# Shaping an antibody to an arginine-rich face of the ribonuclease P protein

An arginine projects from a strand of the bacterial ribonuclease P protein component, two positions from a valine and surrounded by other basic side chains. This surface is the target for an antibody Fv.

Target sequence: MPPRPSRLTALFSSLASFIFGRERDRLKGTLKSRRAFQHIYDRGRRAVGDHVVVFAMPESDEIREAEGAVGIVASRKVGHSPHRSRAKRVMRAALREIRARQQVRGHLILVGRRTLITHRVRSTELAAELEQLLVRTGSLEASE

Starting antibody: VH: EVKLVESGGDLVKPGGSLKLSCAASGFTFDDYLMSWVRQTPDKRLEWVATIIMDGDDKYYPDSVKGRFTISRDNAKNTLYLQIDSLKSEDTAIYFCARETQTTVLDYWGQGTSVTVSS VL: DIVMTQSPATLSVTPGDRVSLSCRASQTVYSGLHWYQQKSHESPRLLIKFASKLESGIPSRFSGSGSGSDFTLSINSVEPEDVGVYYCQNVVGQRYTFGGGTKLEIK

In silico complex, binder last:
């Protein structure tokens, strides 16, 4: 069992979820370009789960975005602004749970479905579904 | 044994309408996306519609958007395609196909024939 | 739109021949390419998914290769029952694109 990180390491990890994510958050952060978003949406592999739809480009050198950049989408079908915000937070948390354990290749768009909210889906539940979808798109290697 | 059985194909005049059906059995229907693919007389395959498991999202190519409506009744294990404003280029055999979550059309029905002729 | 170009249009072979059917995409589609076989008076049947993964129940003489934009379906020893039309297909985003097909026939 690893020791608890030092205060500097803990602070660095906290800043990594905000600012050091300058590199890691840009590698795992938000797609910045409308053109890149449209390209992934139009050209990516689609996988449809119960609560999320994935559009993935695990192997593309045509995307000019930081490695691992992701689009997180919650349309009006999900509900009002608070519901859409919750859907985005749950999807982002689920992806972070996966990335804590595994390399996710390429770029993604995650689109929350209405059931994310109506079934009060938690990030751990969504992470399990998302992992299976990402294996199917080739964004994750199947584990043994 | 997965079975997909299309029906409703007919000879119709331009501007007419048809509703195609696809009866599904041998699998949990609402676990799958469903698609319609048509084969024109020159043997080309052309996708015309896809619907996700609960029917919330539907996808169409520009060539049929606005004229074709895909729908499903999960209680009856049935897929539908409403075809309006029929054109001669809509003449084809229309196949119902089961779609996996990753866009693979792993089972196809036998097809139903639509002919649009004046 | 992505164009899927298959060649040759027709391939005449002798049983036992090793054959290769080509499918080329106008843009990179990764390994997201699937192959279907359609025999006369039948519906299409899935042969290979994701460029190289053989569907359950398909004979091992069929194999697929390629990535990016160039893909090949191979039959390492053609049998008479392999006569038919072979289609490649890609789905990117919300678009499904089929190639024009390659007709395989026995001399």
């Amino acid at each position: 069992m690893p020791p608890r990180p030092s205060r500097l390491t803990a602070l660095f990890s906290s800043l990594a979820s905000f600012i050091f994510g300058r590199e890691r958050d840009r590698l795992k952060g938000t797609l910045k370009s409308r053109r890149a978003f449209q390209h992934i949406y139009d050209r990516g592999r689609r996988a449809v789960g119960d609560h999320v739809v994935v559009f993935a480009m695990p192997e593309s050198d045509e995307i000019r975005e930081a490695e691992g950049a992701v689009g997180i989408v919650a349309s009006r079908k999900v509900g009002h602004s608070p519901h859409r915000s919750r859907a985005k937070r749950v999807m982002r948390a689920a992806l972070r749970e996966i990335r804590a354990r595994q390399q996710v290749r390429g770029h993604l768009i995650l689109v929350g479905r209405r059931t994310l909210i109506t079934h009060r889906v938690r990030s751990t539940e969504l992470a399990a579904e998302l992992e299976q979808l990402l294996v199917r798109t080739g964004s994750l290697e199947a584990s043994e | 044994e997965v079975k997909l059985v299309e029906s409703g194909g007919d000879l119709v005049k331009p501007g007419g309408s048809l509703k195609l059906s696809c009866a599904a059995s041998g699998f949990t229907f609402d676990d799958y996306l469903m698609s319609w693919v048509r084969q024109t007389p020159d043997k080309r395959l052309e996708w015309v519609a896809t619907i996700i498991m609960d029917g919330d999202d539907k996808y169409y190519p520009d060539s049929v958007k606005g004229r074709f409506t895909i729908s499903r009744d999960n209680a009856k294990n049935t897929l539908y395609l409403q075809i309006d404003s029929l054109k001669s280029e809509d003449t084809a055999i229309y196949f119902c196909a089961r779609e996996t979550q990753t866009t693979v059309l792993d089972y196809w029905g036998q097809g139903t024939s639509v002919t649009v002729s004046s | 739109d992505i164009v899927m170009t298959q060649s040759p249009a027709t391939l005449s072979v002798t049983p036992g021949d090793r054959v290769s059917l080509s499918c080329r995409a106008s843009q990179t589609v990764y390994s997201g390419l699937h192959w279907y076989q359609q025999k006369s008076h039948e519906s299409p049947r899935l042969l290979i998914k994701f460029a190289s993964k053989l569907e359950s129940g398909i004979p091992s003489r069929f194999s697929g290769s390629g990535s990016g934009s160039d893909f090949t379906l191979s039959i390492n020893s053609v049998e008479p029952e392999d006569v038919g039309v072979y289609y490649c297909q890609n789905v990117v985003g919300q678009r499904y694109t089929f190639g024009g097909g390659t007709k395989l026939e026995i001399k």

Numbering is sequential along each chain. All structures and outcomes here come from computed models of the complex, not from measurement. Each round mutates the best design so far, called the template.

In the starting model, that arginine, target Arg46, meets heavy-chain Tyr59, Glu99 and Thr103 and light-chain Tyr96. The valine, target Val48, lies against heavy-chain Leu33, Ile52, Met53 and Gln101.

## The flanks of the target strand

Round 1 combines heavy-chain Asp57Glu with light-chain Tyr30Met, and the modelled interaction gets much stronger. The longer acid exchanges a salt bridge to target Lys77 for a hydrogen bond to target Tyr41. Where the light-chain tyrosine rests on target Met57, Glu59 and Ser60, flexible methionine lies against target Arg45 and Gly138. Neither mutation can be credited alone, and both enter the template.

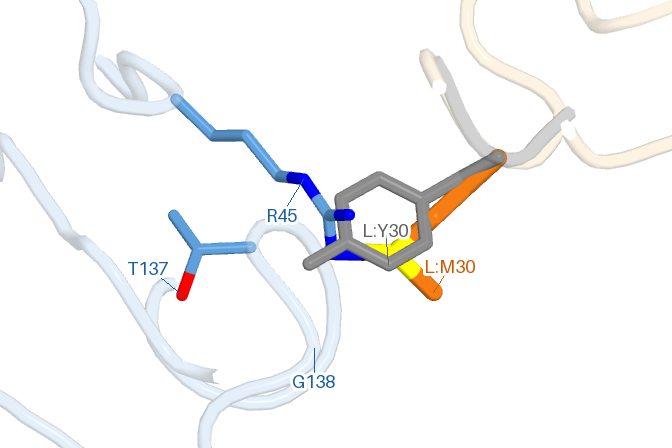
Light-chain Tyr30Met near target Arg45, Thr137 and Gly138, with the old side chain gray, the new one orange and target residues blue. Here and below, any dashes link polar atoms that lie close in one sampled model; a bond that most other predictions lack is treated as absent in the text.

Round 2 introduces heavy-chain Gln101Arg and light-chain Ser31Asp, a pair predicted to be advantageous. The arginine turns a hydrogen bond with target Asp50 into a salt bridge and packs against target Val48, although it approaches the like charge of target Arg113. The aspartate replaces a serine that now has no stable contact and pairs with target Arg45 and Arg136. Better charge matching probably explains the gain, and both are kept.

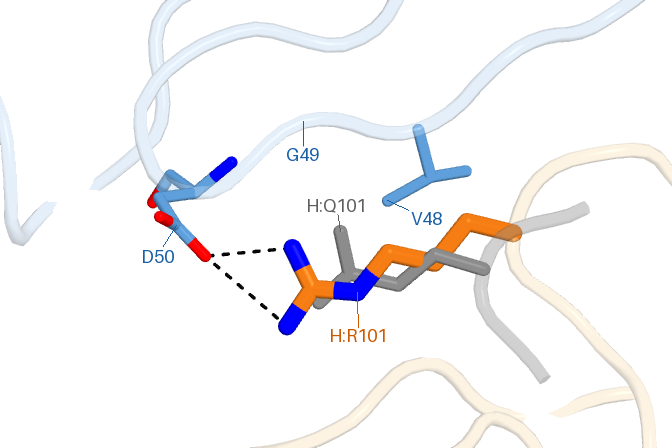
Heavy-chain Gln101Arg beside target Val48, Gly49 and Asp50.

## CDR-L3 and the end of the target helix

Round 3 makes light-chain Val92Gln alone, and the product is expected to be a stronger binder. Valine only grazes target residues 43 to 45, whereas the longer, polar glutamine lies along target Arg43 and hydrogen-bonds to its backbone. It joins the template.

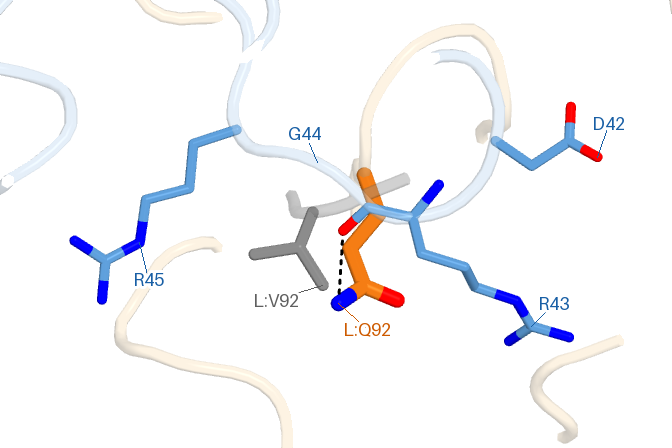
Light-chain Val92Gln with target Asp42 through Arg45.

In round 4, heavy-chain Asp54Glu with light-chain Val91Ser and Gly93Ser is inferior by the score. The antibody shifts, and the lengthened acid switches from target Arg113 to Arg114. Light-chain position 91 stays marginal, while Ser93 touches target Arg43 but lacks glycine's backbone hydrogen bonds to target Gly44 and Arg46. Glycine may permit a closer main-chain approach. The template is unchanged.

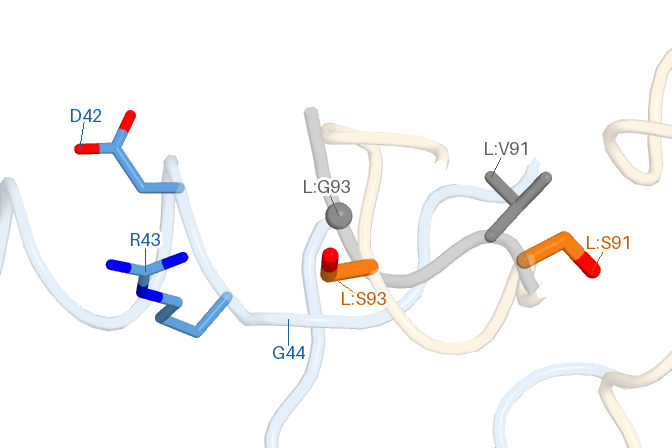
Light-chain Gly93Ser and Val91Ser near target Asp42, Arg43 and Gly44.

## CDR-H3 and its neighbouring loops

Round 5 pairs heavy-chain Arg101Ser with light-chain Gly93Lys and is predicted to be very damaging. In a shifted pose, serine hydrogen-bonds to target Val48 and Arg136, but the salt bridge to target Asp50 is gone. The lysine's backbone pairs with target Asp42 instead of Gly44. Either loss could matter, and neither mutation is kept.

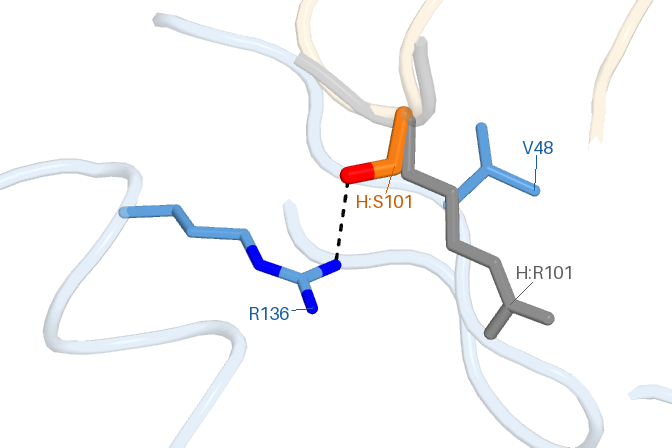
Heavy-chain Arg101Ser with target Val48 and Arg136.

Round 6 tries heavy-chain Arg101Asn and light-chain Gly93Asp, and the modelled interaction gets far weaker. The antibody adopts a different pose, with the asparagine's backbone bonded to target Arg99 and the aspartate lacking any consistent partner. Both positions lose their former contacts, and the template stands.

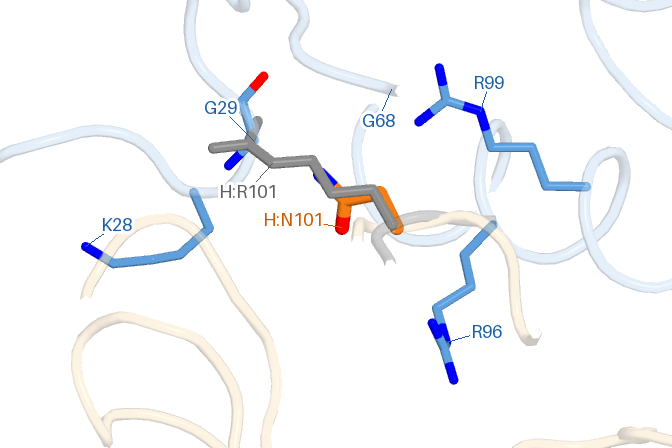
Heavy-chain Arg101Asn with target Lys28, Arg96 and Arg99.

Round 7, heavy-chain Tyr59Phe plus Arg101Tyr, is far inferior by the score and is discarded. One mutation removes a hydroxyl from the ring against target Arg46 and Phe55, and the other removes the charge facing target Asp50. No reliable pose emerges, so new contacts cannot be assigned.

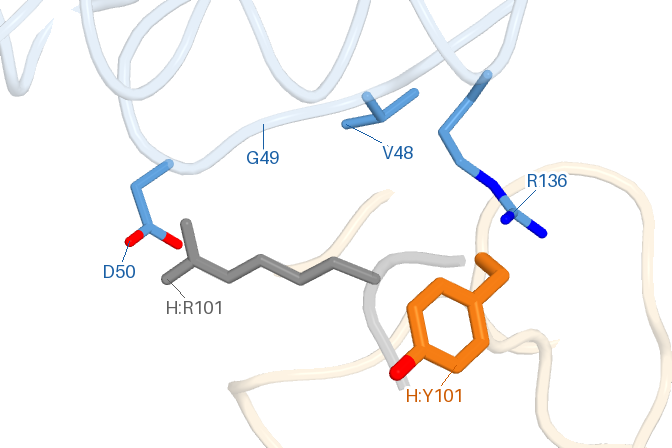
Heavy-chain Arg101Tyr near target Val48, Asp50 and Arg136.

Round 8 combines heavy-chain Asp56Gln with light-chain Met30Leu and Gly93Asp, giving what is expected to be a much weaker binder. In the template, heavy-chain Asp56 bonds to target Ser75, Arg113 and Arg114, and the methionine leans on target Arg45. The variant cannot be placed with confidence and is dropped. Neutralizing the acid or replacing the glycine could each contribute.

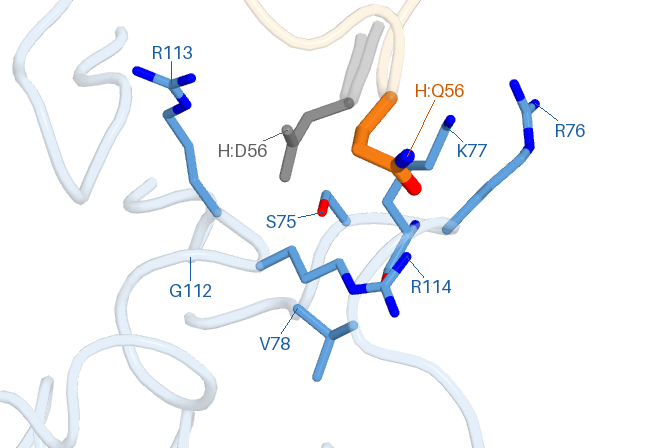
Heavy-chain Asp56Gln among target Ser75, Lys77, Arg113 and Arg114.

In round 9, heavy-chain Arg101Gln and Thr103Ile are predicted to be highly damaging. Glutamine merely brushes target Val48 and Asp50, and isoleucine, like threonine before it, scarcely reaches target Arg46. Heavy-chain Asp56 also loses its salt bridge to target Arg113. The lost charge pairs are a plausible cause, and the template is retained.

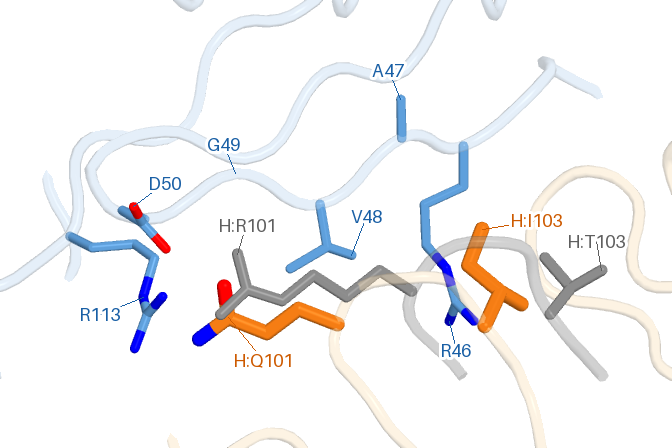
Heavy-chain Arg101Gln and Thr103Ile along target Arg46 through Asp50.

Round 10 brings heavy-chain Leu33Ile and Arg101Glu together with light-chain Met30Phe, and the modelled interaction gets much weaker. The mutations reshape side chains that pack against target Val48 and Arg45 and put an acid where arginine pairs with target Asp50. Repulsion is a reasonable guess, but there is no dependable pose to check it against. None is kept.

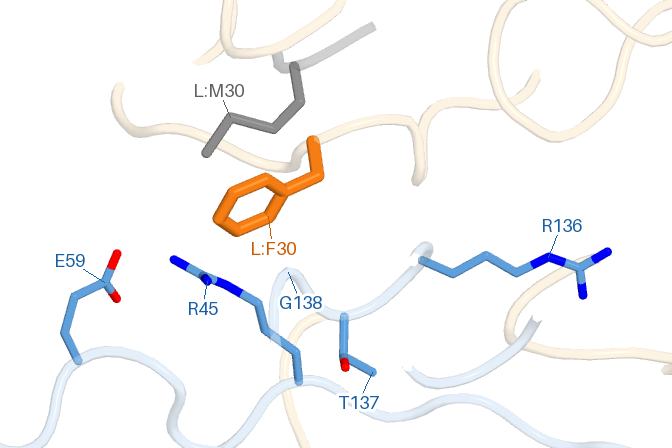
Light-chain Met30Phe near target Arg45, Glu59 and Arg136.

Round 11, heavy-chain Asp56Asn with Arg101Leu, is far inferior by the score and is set aside. The model leaves the pose unresolved, but neither neutral side chain could preserve the template's salt bridges to target Arg113 and Asp50.

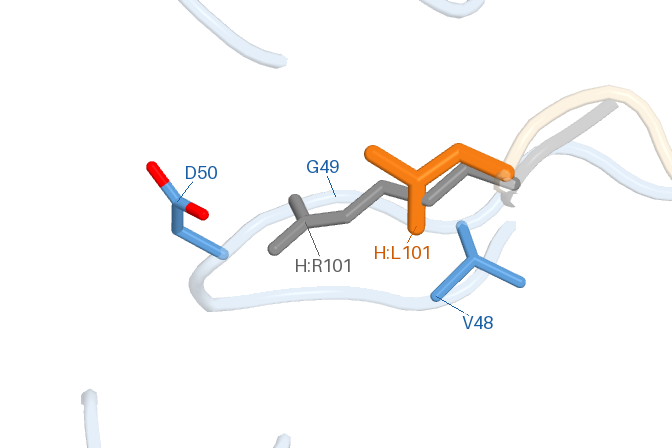
Heavy-chain Arg101Leu beside target Val48, Gly49 and Asp50.

Round 12 makes only heavy-chain Glu99Ser, which is predicted to be severely damaging. Glutamate forms a salt bridge with target Arg46, and with short, neutral serine the complex has no trustworthy pose. Because this mutation stands alone, it suggests that the charge pair anchors the interface. Glutamate stays.

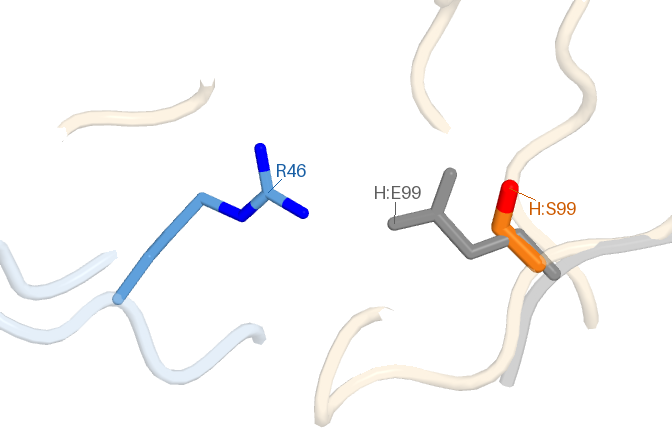
Heavy-chain Glu99Ser with target Arg46.

## CDR-H2 and the light-chain rim

Round 13 restores two starting residues through heavy-chain Glu57Asp and light-chain Gln92Val, and the result is expected to be a weaker binder. The acid, which in this template touches target Val111, regains its salt bridge to target Lys77. Valine gives up the hydrogen bond to the backbone of target Arg43, a cost consistent with round 3. Neither reversion is adopted.

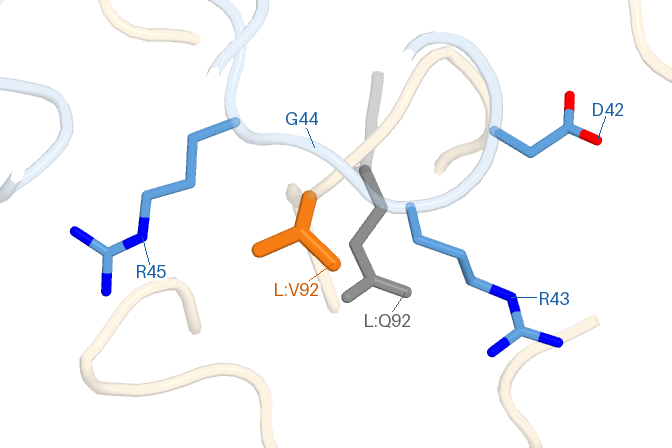
Light-chain Gln92Val with target Asp42 through Arg45.

With heavy-chain Tyr59Phe and light-chain Gln27Pro in round 14, the modelled interaction gets weaker. Phenylalanine preserves the packing against target Arg46 and Phe55, but proline cannot supply glutamine's hydrogen bond to target Arg43. Light-chain Gly93 also loses its bond to target Arg46. The contacts point toward proline without proving it responsible, and the template holds.

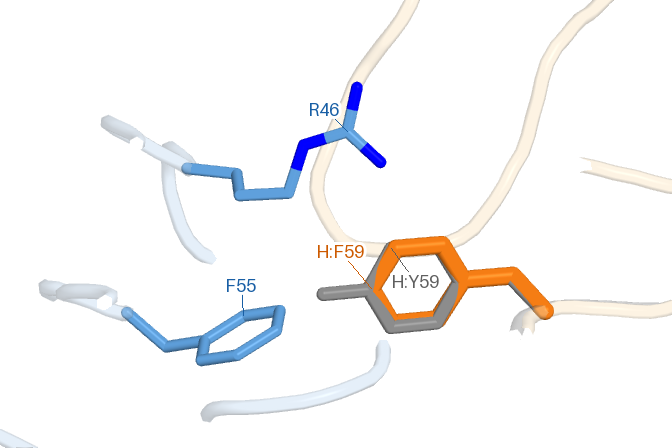
Heavy-chain Tyr59Phe against target Arg46 and Phe55.

Round 15 joins heavy-chain Tyr59Leu to light-chain Thr28Ser and Gln92Val, and the combination is superior by the score. Leucine gives up most of the ring's packing, serine skims target Arg43 where threonine has no steady partner, and valine touches that arginine without glutamine's hydrogen bond. These local contacts do not explain the gain. It may come from a shift in pose, which brings heavy-chain Ile52 onto target Val48, heavy-chain Thr103 onto target Arg46 and light-chain Met30 onto target Gly44. All three mutations are carried forward.

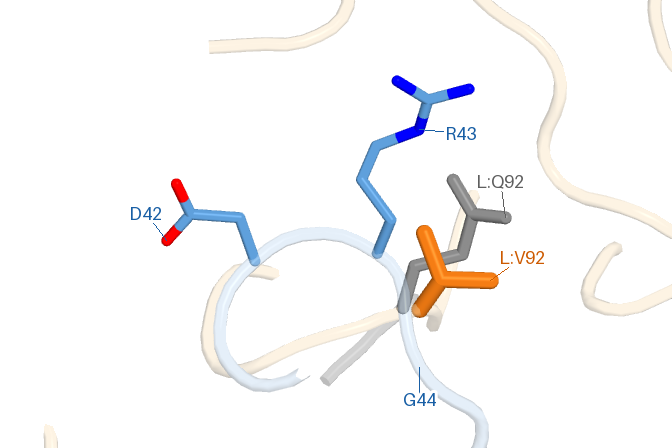
Light-chain Gln92Val near target Asp42, Arg43 and Gly44.

## The whole interface

The round 15 design is the best overall. Its interface is confidently modelled, and it is expected to be a much stronger binder than the starting antibody. It carries heavy-chain Asp57Glu, Tyr59Leu and Gln101Arg, with light-chain Thr28Ser, Tyr30Met and Ser31Asp.

Final antibody: VH: EVKLVESGGDLVKPGGSLKLSCAASGFTFDDYLMSWVRQTPDKRLEWVATIIMDGDEKLYPDSVKGRFTISRDNAKNTLYLQIDSLKSEDTAIYFCARETRTTVLDYWGQGTSVTVSS VL: DIVMTQSPATLSVTPGDRVSLSCRASQSVMDGLHWYQQKSHESPRLLIKFASKLESGIPSRFSGSGSGSDFTLSINSVEPEDVGVYYCQNVVGQRYTFGGGTKLEIK

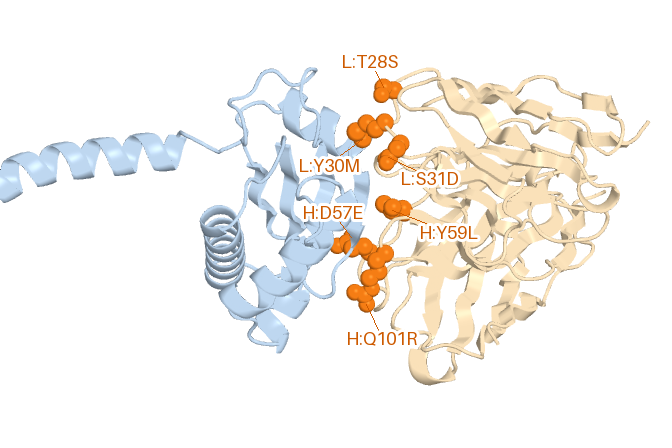
The final complex, with the target pale blue, the antibody pale orange and side chains that differ from the start shown as orange spheres.

The predictions favor acids facing this target's arginines. The clearest case is heavy-chain Glu99 against target Arg46. In the final model, heavy-chain Asp54 and Asp56 also pair with target Arg113 and Arg114, and light-chain Asp31 with target Arg45. Target Asp50 calls for the opposite charge, supplied by heavy-chain Arg101. Every variant replacing that arginine fares far worse, although each carries other mutations too.

Between the charges, the models favor hydrophobic heavy-chain Leu33, Ile52 and Met53 around target Val48. On the light chain, they favor a flexible Met30 along target Arg45, a hydrogen-bonding Gln27 at target Arg43, and Gly93 for backbone pairing with target Gly44. Light-chain position 92 suits glutamine or valine, apparently depending on the surrounding residues and the pose.

The change most clearly to avoid is removing the acid at heavy-chain 99. Combined mutations also argue against neutralizing heavy-chain 56, losing the positive charge at heavy-chain 101, or adding a side chain at light-chain 93.